Designing a minibinder against an HxlR family regulator

The target is an HxlR family transcriptional regulator from Streptomyces.

Target sequence: MTRSRAQDPNVCGVTAAIAVIDGKWKTSLLWLLESGPLRPGELRRRLPGLSEKVLTQTLREMTDDGLVHREVHDVLPPKTVYSLTGFGRDLAAALDPVAEWGHRRLELLREREAAS

Starting binder sequence: MERERAEFLRLIREYARKLREEGEEDPELRERALRAFRRFLRAAIRAYEEYARRMEEEGRPSEEVRRKYEEYKRLYEEHKDDPYAFSDLVMYYQ

Predicted complex (target, then binder):
């Protein structure tokens, strides 16, 4: 019997999906990279408050989870570009209806605050 | 150029190591690495300007030398006014 997470009888698919996007920045990075490959500076520019420390850790985790691909360009100056894998694009697309539900939830909360 | 390049590499590798291994975002070290990078770029601009001048005088202008000169100039301007541009290098050296 293997002890991998894929064979844990208590792990459902939703729980597994949430585990790979858990954290403040992973869904935002998925969304940004859906439009195409981006350099780290571009990611930070579009996500105010995202530090180099947190970006480093987050991209490493997403790469290890097979969601993003890191491409190295040995040009002048040398650079790294990040893009979604096919698996990462599939996850981003799967989250669209979840995002729609979440937006409705936020609207309901605003409606309650306005009525009080 | 080589002295300035070596100093830049030493500093950016140390900053990148601190991020990777210690989880430490050291802003003073980052600023030192960026200043060293700009010093290296200025030295490279001067060197490639001189290389291009000598090759022109010898009747053997080089497209590669001209391209590098213009690329170093572009990089200098980019890293003067864009606080996010340096992140590309930081992430490369990790």
């Amino acid at each position: 019997m293997t002890r991998s997470r894929a064979q844990d009888p208590n792990v459902c698919g939703v729980t597994a999906a949430i585990a790979v996007i858990d954290g403040k920045w992973k869904t935002s990075l998925l969304w940004l990279l859906e439009s195409g490959p981006l350099r780290p500076g571009e990611l930070r520019r579009r996500l105010p408050g995202l530090s180099e420390k947190v970006l480093t850790q987050t991209l490493r985790e997403m790469t290890d989870d097979g969601l993003v691909h890191r491409e190295v360009h040995d040009v002048l100056p040398p650079k790294t570009v990040y893009s979604l894998t096919g698996f990462g694009r599939d996850l981003a697309a799967a989250l669209d209806p979840v995002a729609e539900w979440g937006h409705r939830r936020l609207e309901l909360l605003r409606e309650r605050e306005a009525a009080s | 150029m080589e002295r300035e390049r070596a100093e830049f590499l030493r500093l950016i590798r140390e900053y990148a190591r601190k991020l990777r291994e210690e989880g430490e975002e050291d802003p003073e070290l980052r600023e030192r690495a960026l200043r060293a990078f700009r010093r290296f770029l200025r030295a490279a601009i001067r060197a490639y300007e001189e290389y291009a001048r000598r090759m022109e005088e010898e009747g053997r202008p080089s497209e590669e030398v001209r391209r590098k000169y213009e690329e170093y100039k572009r990089l200098y301007e980019e890293h003067k006014d864009d606080p996010y541009a340096f992140s590309d290098l930081v992430m490369y050296y990790q």

Every structure here, and every gain, loss or tie, is computed rather than measured.

Which tag fits the binder substitution D88->F: better, worse or tie? Far worse, by prediction. In the starting design, our baseline, D88 of helix 4 forms a salt bridge with the target's R39 and a hydrogen bond to the backbone of its G41. Phenylalanine can make neither, and the variant finds no reliable placement on the target, which suggests that the carboxylate is an anchor.

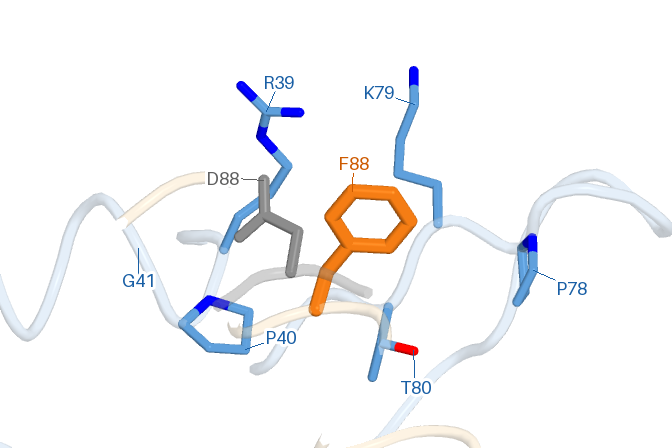
D88->F near target R39, P40 and G41, with the old side chain gray, the new one orange and target residues blue. These views use one predicted model apiece and draw its polar contacts as dashes; the discussion ignores those that don't recur across predictions.

A quick check on Y84->Q: gain, loss or wash? A predicted loss. The helix 4 tyrosine lies against target G41, R44 and R45. Glutamine still touches both arginines and hydrogen-bonds to R44, but leaves G41. Elsewhere, binder E78 gains a salt bridge with target R39, and binder L89 reaches target P77. These additions apparently do not make up for the broad aromatic face.

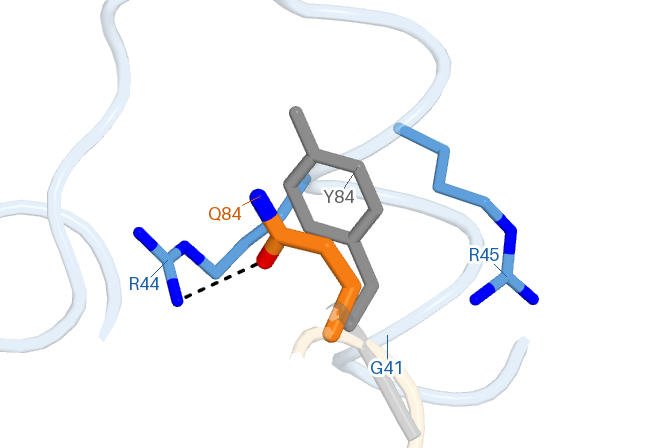
Y84->Q beside target G41, R44 and R45.

If E25->I/E71->R/M91->I/Y92->L were made, would binding suffer? Yes, predicted binding would suffer badly, with no dependable model of the complex. Loop residue E25 hydrogen-bonds to the backbone of target E52, and E71 of helix 3 touches target L76. In helix 4, M91 rests against target P40, T56 and Y82, while Y92 covers target V72, P78 and K79 and hydrogen-bonds to D74. With all of them changed together, no single substitution can be blamed.

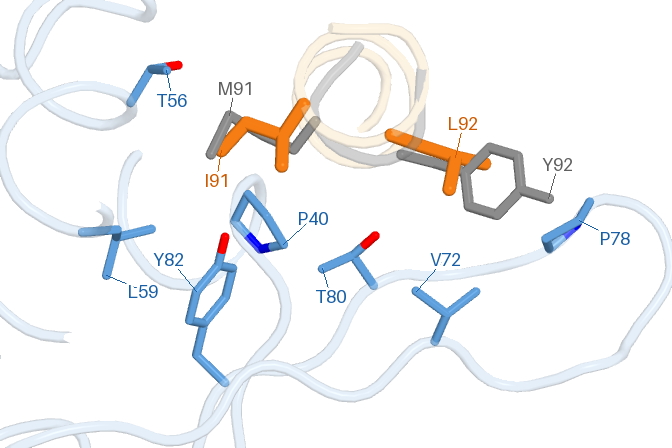
M91->I/Y92->L among target P40, T56, V72, P78 and Y82.

Does V90->P raise binding? It doesn't; predicted binding falls sharply. V90 touches target E52 from helix 4, and the variant has no trustworthy bound arrangement. Proline lacks a backbone amide hydrogen and tends to kink helices, so it probably disturbs neighbors such as D88, M91 and Y92 as well.

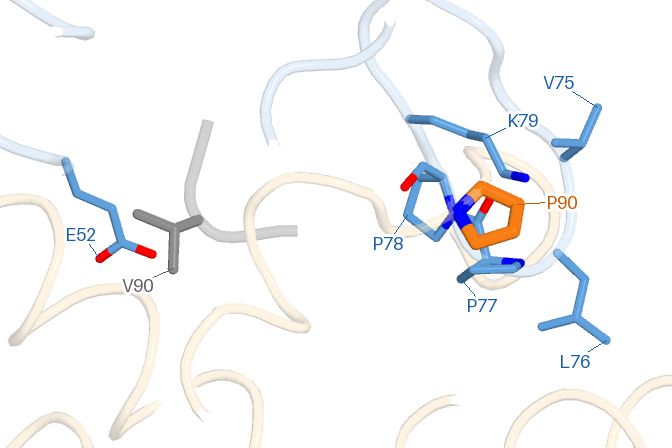
V90->P laid onto the earlier design's pose, near target E52 and P78.

Is R20->E better, worse or a tie? Better, in the prediction. The helix 1 arginine only grazes target R60, which carries the same charge. Glutamate forms a salt bridge with R60 and also touches target T56. Turning repulsion into attraction is the likely benefit, and this design becomes the baseline.

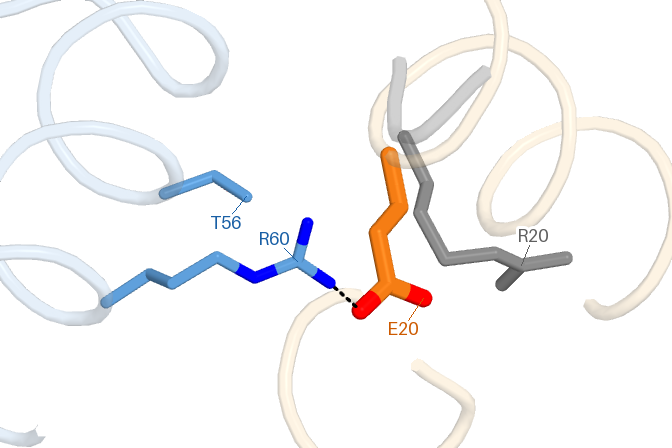
R20->E with target T56 and R60.

Is Y92->W a gain, a loss or a wash? A computed loss. Tryptophan keeps the contacts with target V72, P78 and K79 but drops the hydrogen bond to target D74. The tyrosine hydroxyl seems to be worth more here than a larger ring, so Y92 stays.

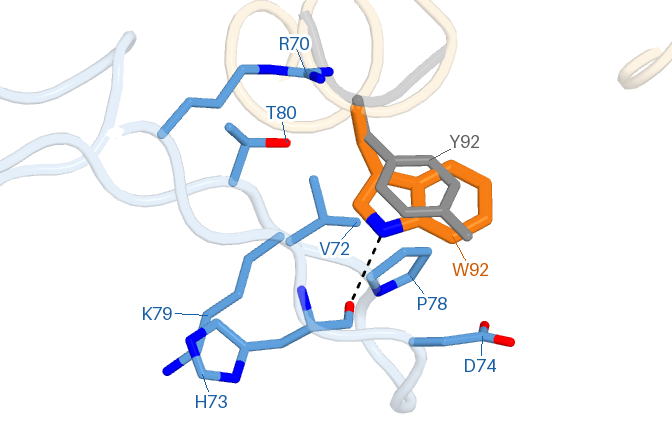
Y92->W beside target V72, D74, P78 and K79.

Would binding suffer with S87->E? Yes, and heavily, the prediction says. This small helix 4 serine sits against target P40 and hydrogen-bonds to both R44 and E52 of the target. Glutamate makes a salt bridge with R44 but brings its negative charge close to E52. Binder V90 also loses target E52, and binder Y92 loses its bond to target D74. A long acid probably crowds this spot, satisfying one neighbor while repelling the other.

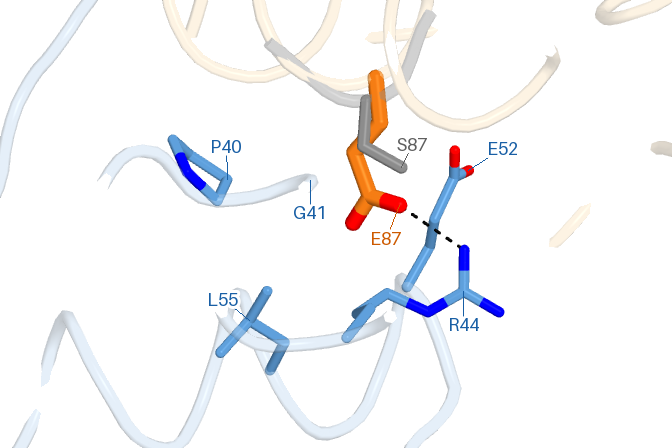
S87->E among target P40, R44 and E52.

Does E25->Q raise binding? It doesn't; predicted binding is about flat. In the baseline, E25 hydrogen-bonds to the backbone of target E52 and K53. Glutamine keeps the bond and the contact with K53, giving up only the bond to E52. The charge therefore looks dispensable, and the baseline keeps E25.

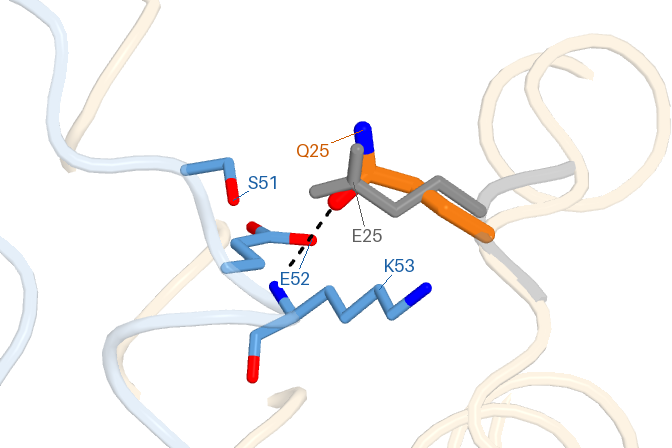
E25->Q next to target S51, E52 and K53.

How would you tag R30->Y/E71->R/L75->D/L89->V: better, worse or tie? Far worse by prediction, with no credible docking. R30 of helix 2 forms a salt bridge with target E52, while binder E71, L75 and L89 touch target L76, P77 and P78, respectively. Losing the bridge could hurt, as could putting aspartate against that nonpolar loop, but this design cannot separate the causes.

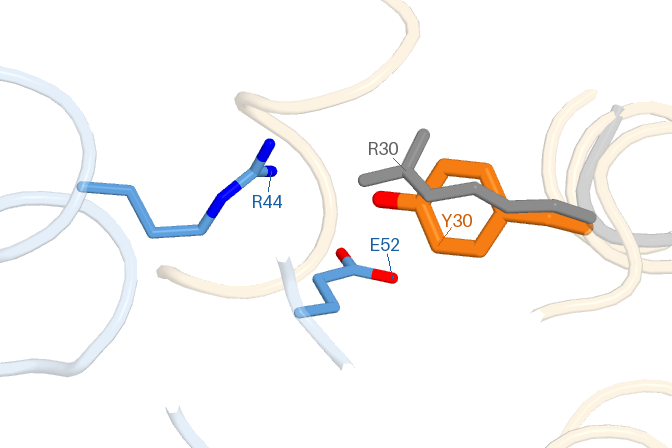
R30->Y laid onto the earlier design's pose, with target R44 and E52.

What about Y72->F: gain, loss or wash? A predicted wash. Either ring leans on target L76 from helix 3, so the hydroxyl appears unnecessary here, unlike that of binder Y92. The backbone of binder E20 picks up a hydrogen bond to target R60, with no clear benefit, and the baseline is unchanged.

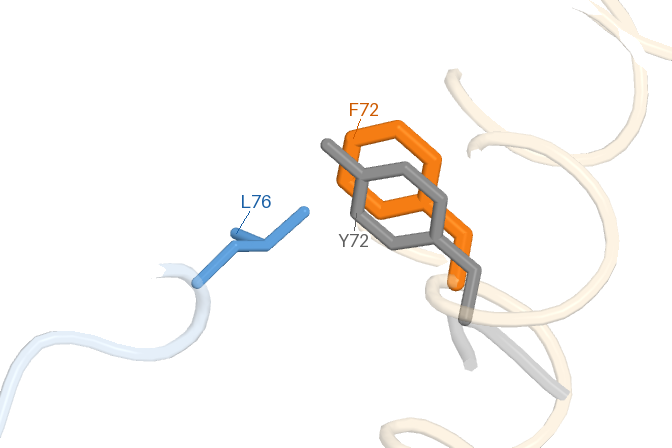
Y72->F against target L76.

If I12->L/E25->D/V90->L/Y93->L were made, would binding suffer? Yes, modelled binding would drop steeply, and the binder's position becomes uncertain. I12 of helix 1 has no lasting target contact, and Y93 of helix 4 only brushes target P78. Aspartate at 25 may be too short to reach the target backbone, and leucine at 90 may crowd target E52, but neither idea is tested alone. Even mild-looking substitutions can be costly as a group.

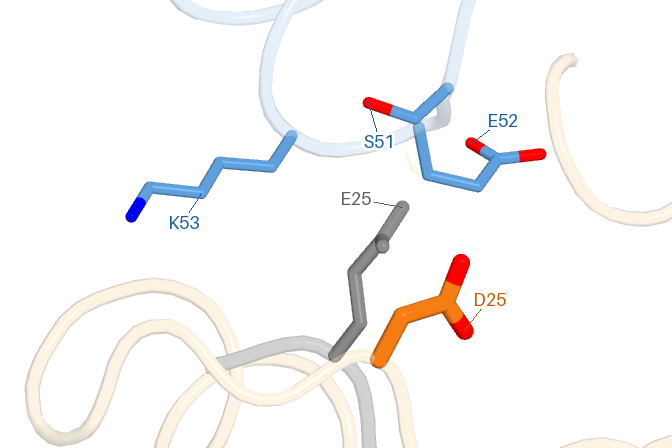
E25->D near target S51, E52 and K53.

Does E71->Q raise binding? It doesn't; the predicted level hardly moves. Glutamine touches target L76 just as glutamate does. A leucine offers no partner for a charge, so side chain shape plausibly matters more here. The baseline retains E71.

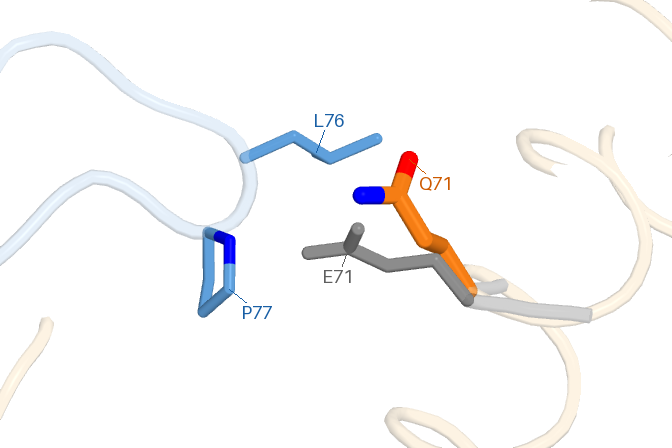
E71->Q beside target L76 and P77.

Does E25->P come out better, worse or tied? Worse, as computed. Proline gives up the hydrogen bonds to the backbone of target E52 and K53 and holds no lasting contact. Binder M91 also shifts, gaining target L55 but losing target Y82 and its backbone bond to target R70. Since glutamine is tolerated, position 25 seems to need a flexible polar side chain that reaches K53.

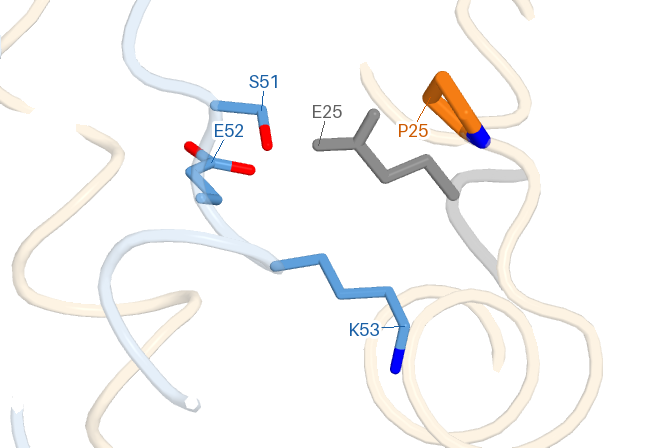
E25->P with target S51, E52 and K53.

A quick check on I45->V: gain, loss or wash? A wash, by prediction. Neither side chain makes a persistent target contact from this helix 2 position, so removing one carbon leaves the interface much as it was. I45 stays.

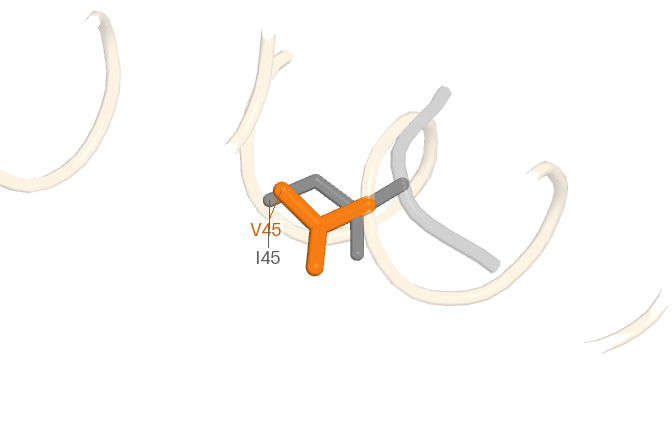
I45->V, with no target residue close enough to be drawn.

Would L75->M make binding suffer? No, it is expected to hold steady. The helix 3 leucine touches target P77, and methionine reaches both L76 and P77 of the target. Either nonpolar side chain appears to suit this loop, and the extra reach earns no place in the baseline.

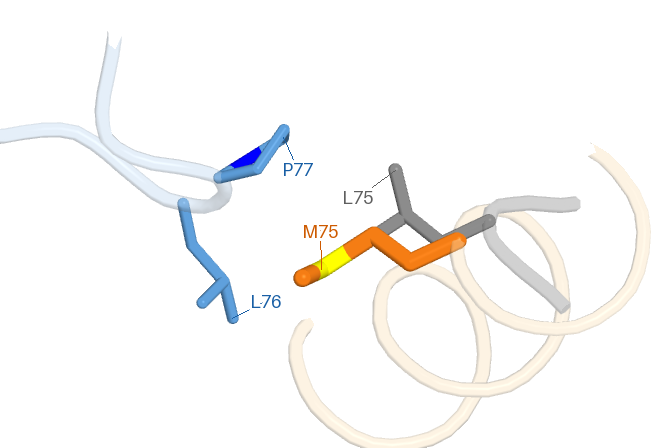
L75->M against target L76 and P77.

Does F37->Y/R38->M/K68->L/Y76->F raise binding? It does, in the prediction, and all four substitutions enter the baseline. In helix 2, the new Y37 just grazes target P77, while position 38 has no regular target contact before or after. In helix 3, position 68 skims target L76 as either lysine or leucine, and binder position 76 stays out of contact. The contacts do not explain the gain, and no one substitution can take the credit.

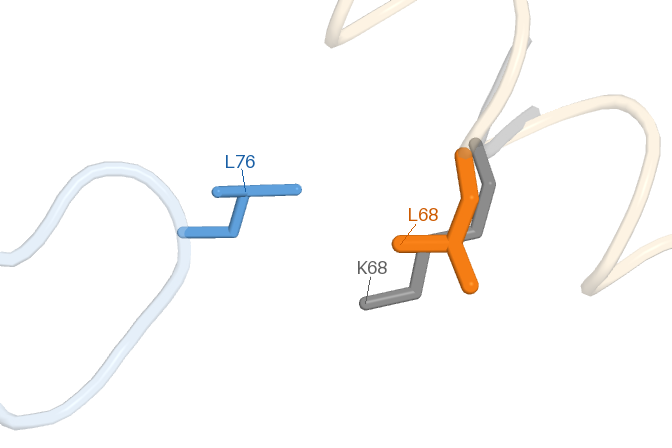
K68->L near target L76.

Which tag fits M91->F: better, worse or tie? Better, by prediction. Phenylalanine keeps methionine's contacts with target P40, T56 and Y82, along with the binder backbone's hydrogen bond to target R70, and extends to target E52, L55 and L59. Binder E20 loses its contact with target T56. The ring probably fills this largely nonpolar pocket more completely, and F91 is carried forward.

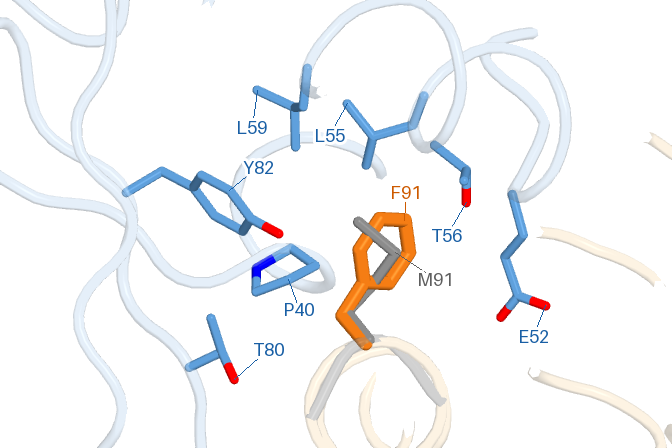
M91->F among target P40, E52, L55, T56, L59 and Y82.

The best design overall carries R20->E/F37->Y/R38->M/K68->L/Y76->F/M91->F. It is predicted to bind far better than the starting design, and its interface is modelled with confidence.

Final binder sequence: MERERAEFLRLIREYARKLEEEGEEDPELRERALRAYMRFLRAAIRAYEEYARRMEEEGRPSEEVRRLYEEYKRLFEEHKDDPYAFSDLVFYYQ

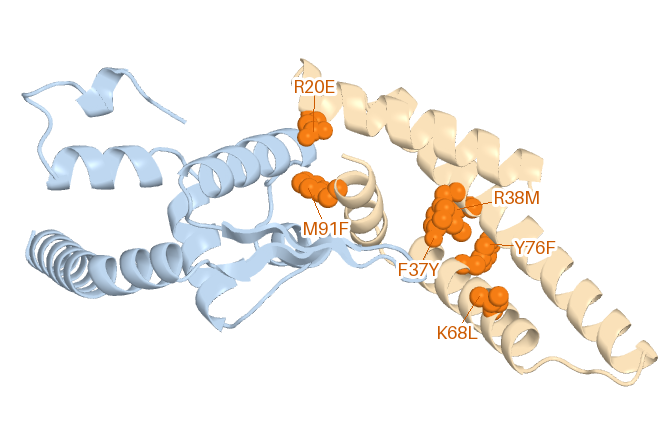
The whole final complex, with the target pale blue, the binder pale orange and side chains that differ from the start as orange spheres.

What does this target want from a binder? The predictions favor an interface carried by helix 4. They favor an aromatic at binder position 84 across target G41, R44 and R45, a small polar serine at 87 between target R44 and E52, and aspartate at 88 for target R39 and G41. Phenylalanine at 91 suits the pocket lined by target P40, L55, L59 and Y82, and tyrosine at 92 both covers target V72 and P78 and bonds to D74.

Around that core, the predictions favor glutamate over arginine at binder position 20, although in the final model it holds target R60 through a backbone hydrogen bond instead of the earlier salt bridge. Position 25 takes glutamate or glutamine. Binder Y15 and R30 pair with target E52, and binder D82 with target R45, though none is tested alone. The helix 3 positions facing target L76 and P77 accept similar replacements: glutamine at 71, phenylalanine at 72 or methionine at 75.

The predictions disfavor proline at binder position 25 or 90, glutamate at 87, phenylalanine at 88, and the replacement of Y84 by glutamine or Y92 by tryptophan. They also counsel against changing several contacting residues at once, and against trusting a new salt bridge or hydrogen bond without checking what it displaces.